Interviewer: The starting design is a nanobody directed at a HEAT repeat protein from Catellatospora, possibly a single domain of it.

The nanobody sequence: QVQLVESGGGLVQAGGSLRLSCAASGSTFIIYLMGWYRQAPGKQRELVATISRRGNTVYADSVKGRFTISRDNAKNTVYLQMNSLKPEDTAVYYCRHSAVRGSYYGAYWGQGTQVTVSS

The target sequence: MLYGPARSPLPQERRIAIFCTLHLLRQGQVEDTFALAEILAGDDHLMLASTTGGMLREAGKTDRARLLDYLDRNAATAPRVLLRAAIEHLEPEQRRHYLAFGR

Here is the predicted structure of the unmutated complex.
């Protein structure tokens, strides 16, 4: 259901796809958030990238290891606004690492 | 609880090489970020290099091109290959690991190993 809209040519539809996983995150279910974030990882539309980063940050509260694996694959190429939101709650040395990574 | 043991320090002439290693033991934590820091006499501890679990690296500008960080995830061990050493590289070198298990999150430091580079 959400994966079709995540590939829409309309950025607002792509943003809604990942944002709709919020209710699953509140139930501790992170799988769709991380899968959609992977689809959207290179998408540099500012509002979408900010939303994706925020959803990753929230999913990482439940599954920190998966957030770190996502960042390892994507931080060098992801929009900076996505990255800054995603890492907000990481410890300082990890934030330093991912902000510097790929530079 | 993770315990870190550094080795490989010593005395070397300028232009020489050393290889540091740091093995982690004791816990079932997954170690995500491994790194090397150094502290010269009278100076604050500074970052040398970090490496993520998948091998992505960050280096301090002062060591780029001369030092290489690597890791062996099966052994929970991080290495620092130090080439073209200079007297200003003289310091105590510390390893640092960040470990994750579920929501638990902790950082651990080694005891340090002395590297001395003579001119």
């Amino acid at each position: 259901m959400l994966y079709g809209p995540a590939r829409s040519p309309l950025p607002q539809e792509r943003r809604i796809a990942i944002f709709c996983t919020l209710h699953l995150l509140r139930q501790g279910q992170v799988e769709d958030t991380f899968a959609l974030a992977e689809i959207l990882a290179g998408d540099d539309h500012l509002m979408l990238a900010s939303t994706t980063g925020g959803m990753l940050r929230e999913a990482g509260k439940t599954d920190r290891a998966r957030l770190l694996d996502y960042l390892d694959r994507n931080a060098a190429t992801a929009p900076r606004v996505l990255l800054r939101a995603a890492i907000e709650h990481l410890e300082p040395e990890q934030r330093r690492h991912y902000l510097a990574f790929g530079r | 609880q993770v315990q870190l043991v550094e080795s490989g320090g010593g005395l070397v002439q300028a232009g020489g090489s050393l290889r540091l290693s740091c093995a982690a033991s004791g816990s079932t934590f997954i170690i995500y970020l491994m790194g090397w820091y150094r502290q010269a006499p009278g100076k604050q501890r500074e970052l040398v290099a970090t490496i993520s679990r998948r091998g992505n690296t960050v280096y301090a500008d002062s060591v780029k091109g001369r030092f290489t960080i690597s890791r062996d995830n099966a052994k929970n061990t991080v290495y620092l290959q130090m080439n073209s050493l200079k007297p200003e590289d003289t310091a105590v070198y510390y390893c640092r690991h960040s470990a994750v298990r579920g929501s638990y999150y902790g950082a651990y430091w080694g005891q340090g190993t002395q590297v001395t580079v003579s001119s």

With each chain numbered sequentially, rather than by an antibody scheme, how does the design sit?

Designer: All structures and outcomes here are computed rather than measured, so real binding may differ. The nanobody covers a mostly helical patch. In CDR1, Y32 rests on target A65, L68 and D69, and L33 on target Q94 and H97. CDR2 spans target D72, R73, H97, A100 and F101, while CDR3 meets target R64, E91, E93 and Q94. From the framework, Y37 hydrogen bonds to target E93 and L47 lies against target R96.

Interviewer: The first trial swaps N56->G in the binder's CDR2. What happens?

Designer: Predicted affinity is higher, and this becomes the current lead. Asparagine hydrogen bonds to the backbone of target D72 and leans on target F101, whereas glycine only grazes target H97 and F101. Lost contacts don't explain a gain, though glycine's flexibility may let the loop settle more comfortably.

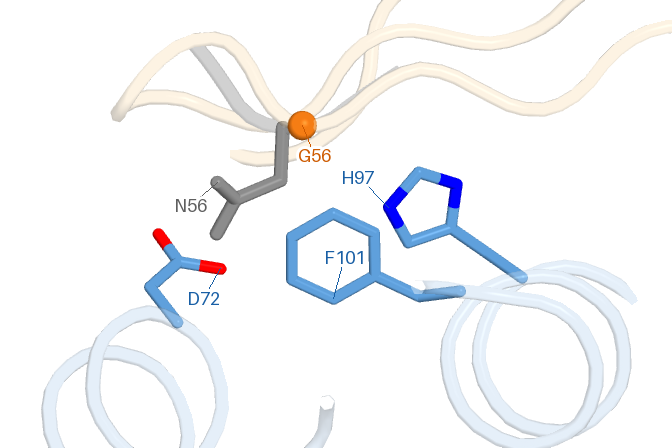
N56->G near target D72, H97 and F101, with the old side chain in gray, the new in orange and target residues in blue. Throughout, dashed lines are the polar contacts of just the one model drawn; the discussion ignores those that don't recur across predictions.

Interviewer: What about S98->R, in CDR3?

Designer: It is far inferior by the score. Serine hydrogen bonds to target E91, and with arginine the binder has no reliable placement. The charge looks suitable for this acidic patch, so length may be the obstacle.

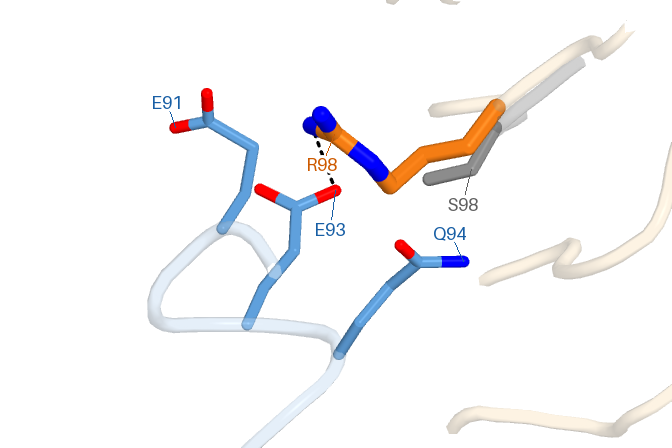
S98->R beside target E91, E93 and Q94.

Interviewer: And G56->R/S98->W together?

Designer: The predicted effect is strongly negative. Two bulky residues replace a glycine that skims the target and the serine bonded to target E91. Crowding is plausible, but the resulting pose is uncertain and neither swap can be singled out.

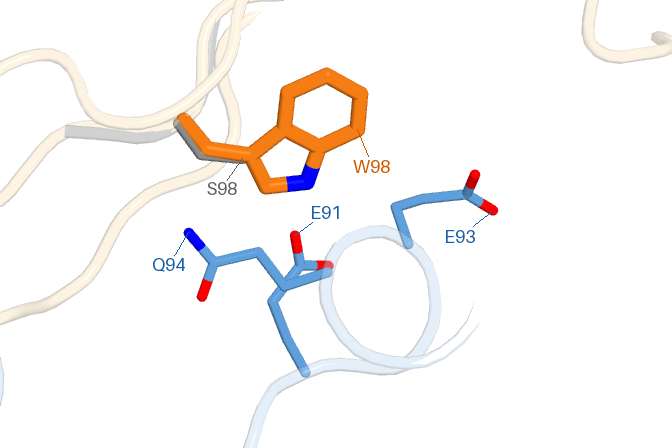
S98->W laid onto the earlier design's pose, near target E91, E93 and Q94.

Interviewer: How does L33->F in CDR1 fare?

Designer: That variant is expected to be a much weaker binder. Leucine sits against target Q94 and H97, and phenylalanine touches both plus target E93. The contacts don't account for the drop; perhaps the rigid ring is the wrong shape.

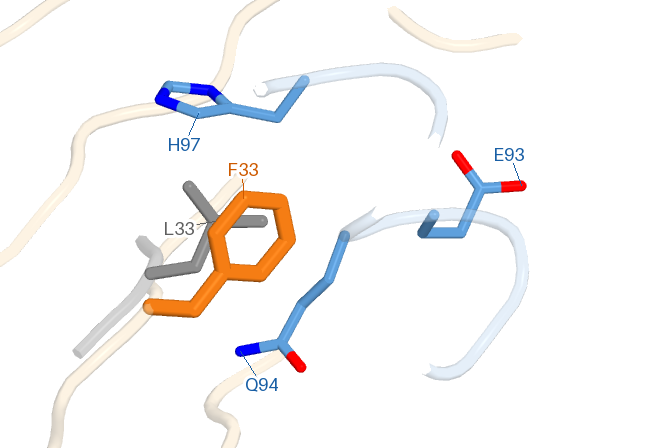
L33->F against target E93, Q94 and H97.

Interviewer: What does G56->A do?

Designer: Predicted affinity is lower, so glycine stays. The added methyl rests on target F101, yet alanine, like asparagine, trails glycine. That suggests backbone freedom or small size matters more than this contact.

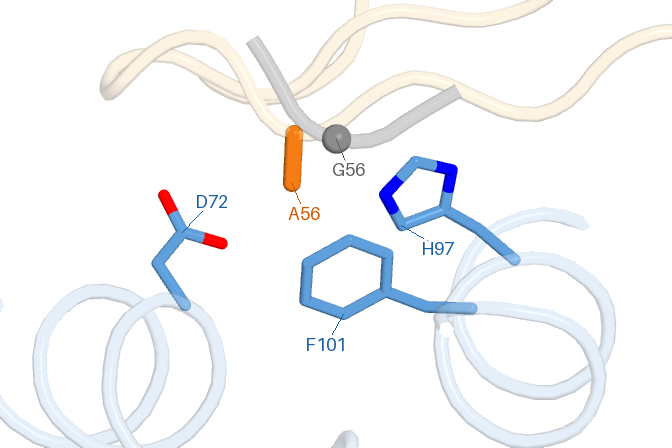
G56->A with target D72, H97 and F101.

Interviewer: Next is I51->S/R54->N, both in CDR2.

Designer: The pair is about level by the score and isn't kept. Binder position 51 only brushes target H97 either way. Binder R54 lies on target D72 and R73, close to the latter's like charge, while asparagine removes that pairing and hydrogen bonds to D72 through both backbone and side chain. Any benefit might be offset by losing isoleucine's bulk within the nanobody.

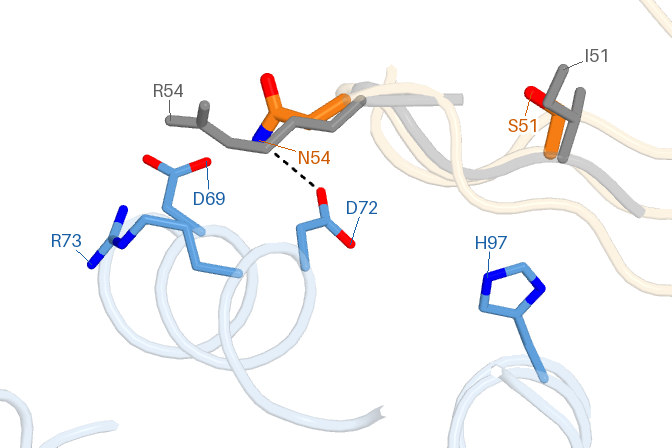
I51->S/R54->N near target D69, D72, R73 and H97.

Interviewer: What comes of Y105->D in CDR3?

Designer: It is superior by the score and joins G56 in the current lead. Tyrosine lies against target E91 and Q94, hydrogen bonding to both. Aspartate still touches E91 but forms a salt bridge with target R64, and binder S98 gains contact with target Q94. The new charge pair is the likely benefit.

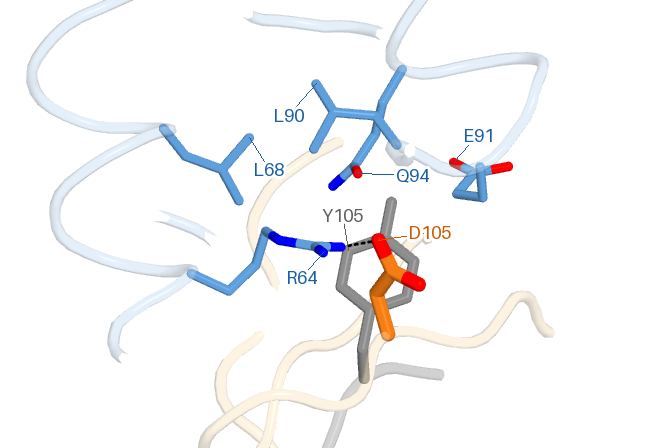
Y105->D among target R64, L68, L90, E91 and Q94.

Interviewer: On that lead, what about G56->Y/S98->N?

Designer: Predicted affinity is essentially unchanged, and the lead stands. Tyrosine rests on target F101, while asparagine hydrogen bonds to target Q94 in place of serine's bond to target E91. Binder D105 gains contacts with target R64 and Q94, but binder S52 and R54 lose hydrogen bonds to target D72. Gains in CDR3 may balance losses in CDR2.

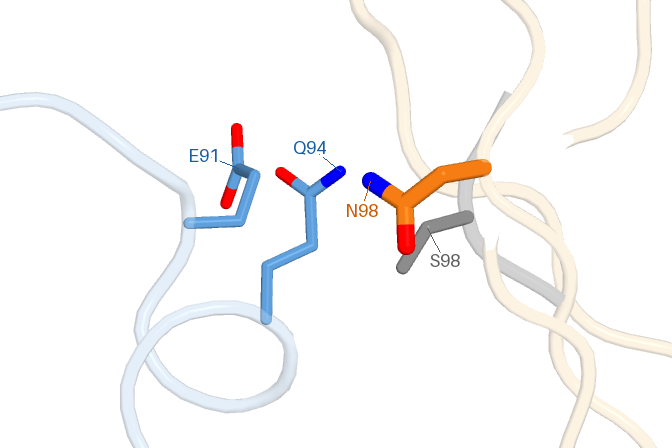
S98->N beside target E91 and Q94.

Interviewer: And G56->R by itself?

Designer: A much weaker binder is expected. Arginine reaches target F101, which glycine hardly meets, but the backbone hydrogen bond from binder R54 to target D72 disappears. Accommodating the side chain may displace the loop.

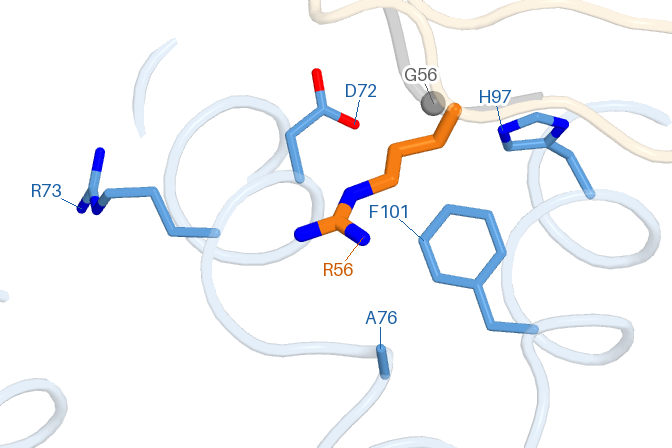
G56->R near target D72, R73, A76, H97 and F101.

Interviewer: Further along CDR2, how does V58->Q turn out?

Designer: The predicted effect is large and negative. Valine nestles against target H97, A100 and F101, and glutamine keeps the first two while losing F101. This largely nonpolar patch seems to prefer a compact hydrophobic group to a flexible amide.

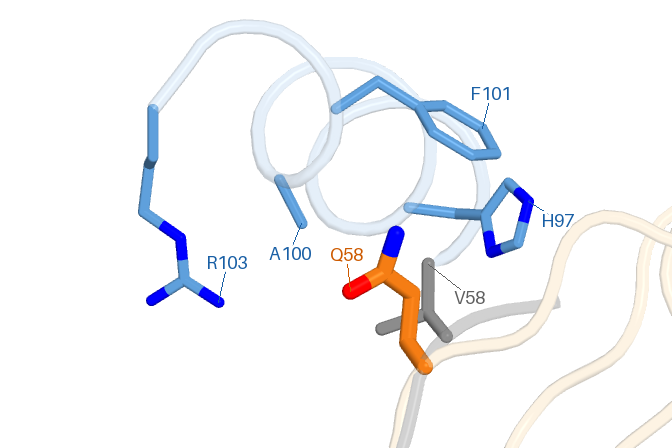
V58->Q with target H97, A100, F101 and R103.

Interviewer: What happens with G56->Y alone?

Designer: Predicted affinity is far lower. Tyrosine adds contact with target D72 and F101, which doesn't explain the loss. Since the same swap is neutral alongside S98->N, that asparagine appears to compensate, though its effect alone is unknown.

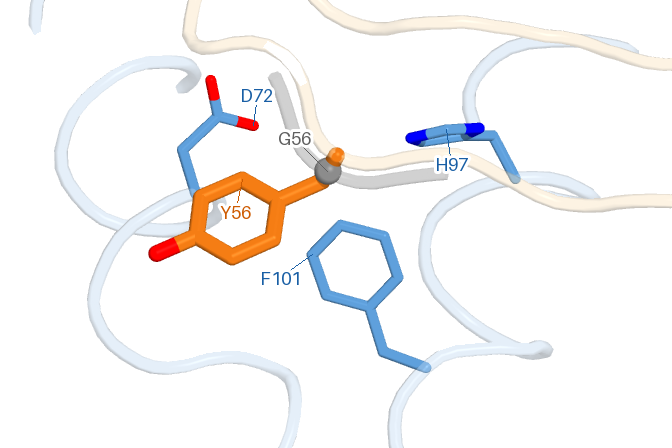
G56->Y beside target D72, H97 and F101.

Interviewer: And G56->D?

Designer: By the score, it is far inferior. Aspartate lies on target F101, but binder S52 loses its hydrogen bond to target D72 and its contact with target H97. Binder R54 exchanges one hydrogen bond to D72 for another. The loop seems disturbed again, perhaps with added repulsion between the two aspartates.

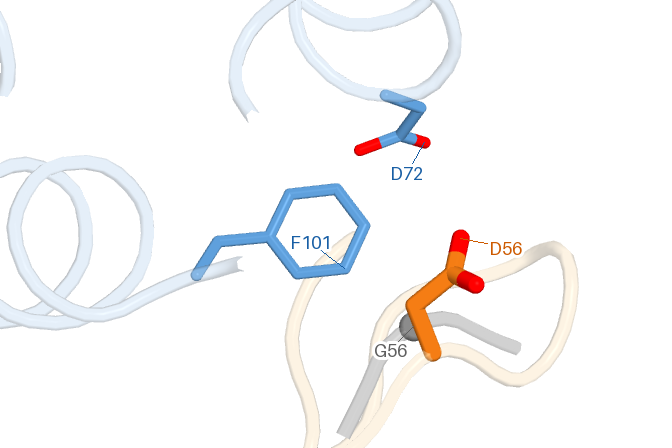
G56->D near target D72 and F101.

Interviewer: Back in CDR3, what does S98->K give?

Designer: It is expected to be a far weaker binder. Lysine replaces serine's hydrogen bond with salt bridges to target E91 and E93, which looks attractive locally. Elsewhere, however, binder Y32 loses its bond to the backbone of target A65, and binder Y37 and V58 lose packing against target E93 and F101, respectively. As may happen with arginine, a long side chain here could lever the nanobody out of position.

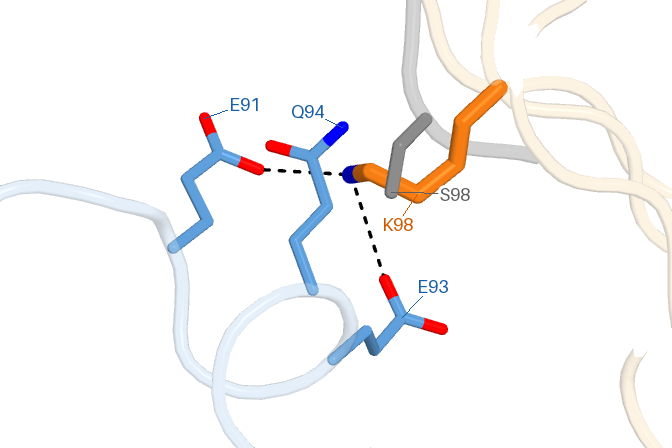
S98->K with target E91, E93 and Q94.

Interviewer: How about R96->H, in the binder's CDR3?

Designer: The predicted effect is neutral, so arginine remains. Histidine turns the salt bridge with target E91 into a hydrogen bond and still touches target E93. Binder Y37 and R54 lose hydrogen bonds to the target, while binder T50, S98 and D105 gain contacts, and these shifts may cancel.

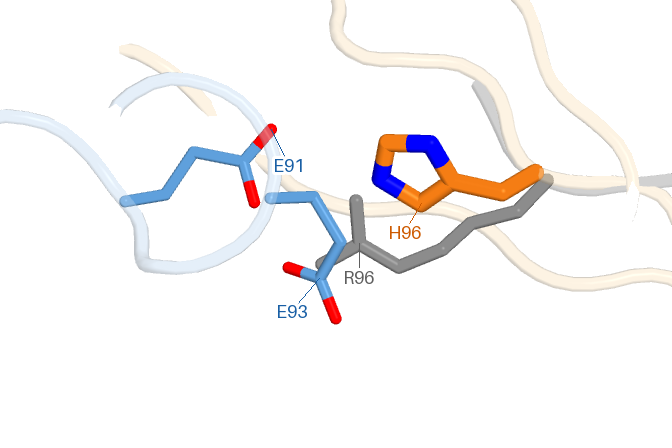
Binder R96->H beside target E91 and E93.

Interviewer: What is the outcome of Y32->D/R54->G?

Designer: This design is expected to be a stronger binder, and both swaps enter the current lead. Tyrosine lies along target A65, L68 and D69, hydrogen bonding to A65's backbone and to D69. Aspartate keeps L68 and bonds instead to target Q94 and Y98, despite the like charge of target D72 nearby. Glycine retains the backbone bond to D72 while removing a positive charge beside target R73. Binder S52 also gains contact with target Y98, binder S103 with target K61, and binder G56 makes a backbone bond to target H97. New bonds and reduced repulsion may both help, but neither swap is tested alone.

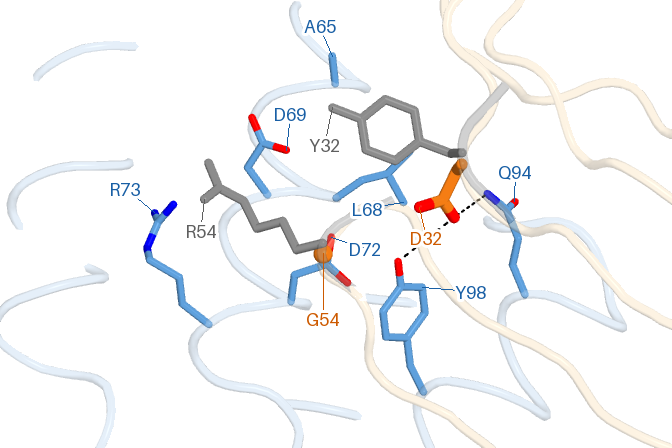
Y32->D/R54->G among target A65, L68, D69, D72, R73, Q94 and Y98.

Interviewer: From there, what does T50->A in CDR2 do?

Designer: Predicted affinity is much lower. Threonine both touches and hydrogen bonds to target H97, and the alanine variant yields no trustworthy pose. Losing the hydroxyl probably removes an important anchor.

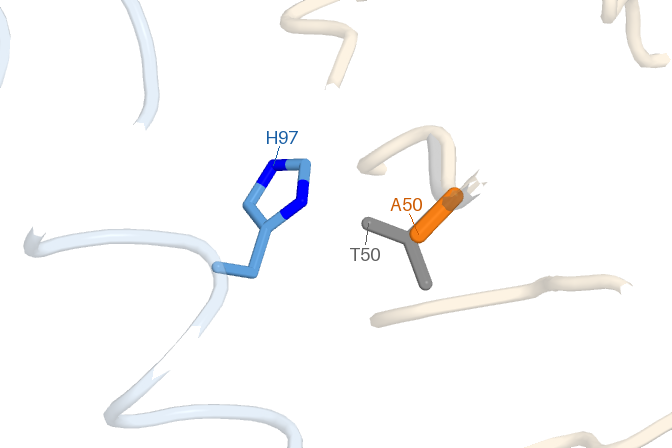
T50->A laid onto the earlier design's pose, beside target H97.

Interviewer: And the pair S52->G/Y104->E?

Designer: It is greatly inferior by the score. Serine hydrogen bonds to target D72 and fits against target H97 and Y98, whereas glycine scarcely reaches H97. Binder G56 also loses its backbone bond to H97. Binder Y104 only skims target R64, and glutamate finds no steady partner. The contacts point toward the serine as the costlier loss, but the trial doesn't separate them.

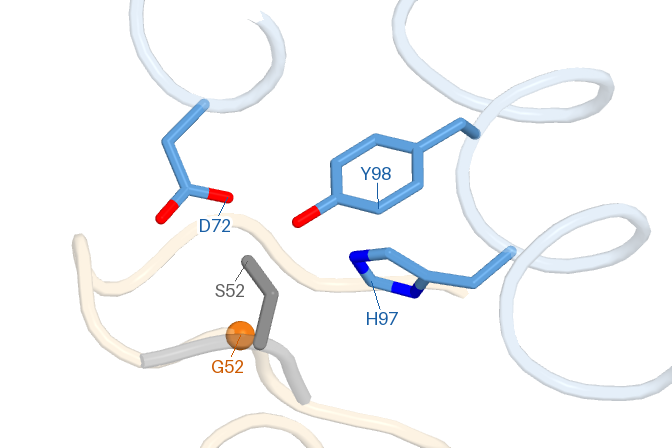
S52->G near target D72, H97 and Y98.

Interviewer: What about L33->Q?

Designer: That has a strongly negative predicted effect. In the current lead, leucine sits against target E93, Q94 and H97; with glutamine, the complex can't be placed with confidence. Although those neighbours are polar, their carbon atoms may offer a surface better suited to leucine.

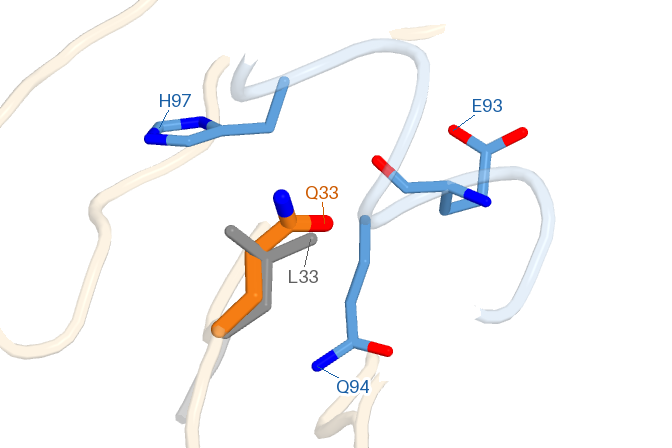
L33->Q laid onto the earlier design's pose, with target E93, Q94 and H97.

Interviewer: How does L33->F fare on this lead?

Designer: Once more, predicted affinity is far lower. The ring keeps target Q94 and H97 but loses E93, and binder D32 loses its hydrogen bonds to target Q94 and Y98. Together with the glutamine result, this suggests the site needs leucine's shape as well as its hydrophobicity.

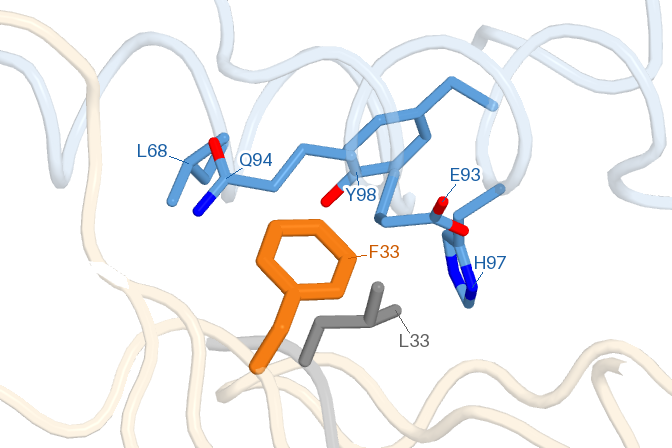
L33->F among target L68, E93, Q94, H97 and Y98.

Interviewer: Which design comes out best overall?

Designer: The one carrying Y32->D/R54->G/N56->G/Y105->D. It is far superior to the start by the score, and its interface is predicted with confidence.

Its sequence: QVQLVESGGGLVQAGGSLRLSCAASGSTFIIDLMGWYRQAPGKQRELVATISRGGGTVYADSVKGRFTISRDNAKNTVYLQMNSLKPEDTAVYYCRHSAVRGSYDGAYWGQGTQVTVSS

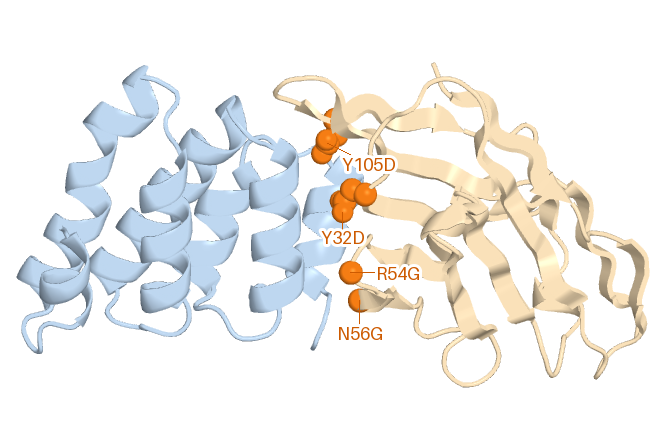
The whole final complex, with the target in pale blue, the binder in pale orange and side chains that differ from the start as orange spheres.

Interviewer: So what does this target want from a binder?

Designer: The predictions favor a close fit around target Q94, H97 and F101. On the binder, that means aliphatic side chains at L33 and V58, and small hydroxyl groups at T50 and S52 to bond with target H97 and D72, respectively. They also favor glycine at binder 56 and, as a pair, aspartate at 32 with glycine at 54.

Charge appears useful where it fits. Binder D105 pairs with target R64, binder R53 with target D69, and binder R96 with target E91, though histidine does about as well in that last role. Binder S98 and Y37 add hydrogen bonds to target E91 and E93, respectively.

The predictions disfavor phenylalanine or glutamine at binder 33, alanine at 50, glutamine at 58 and long basic residues at 98. Every side chain tried at 56 also carries a cost unless another swap compensates. An extra contact, even a salt bridge, is not expected to help if making it unsettles the rest of the interface.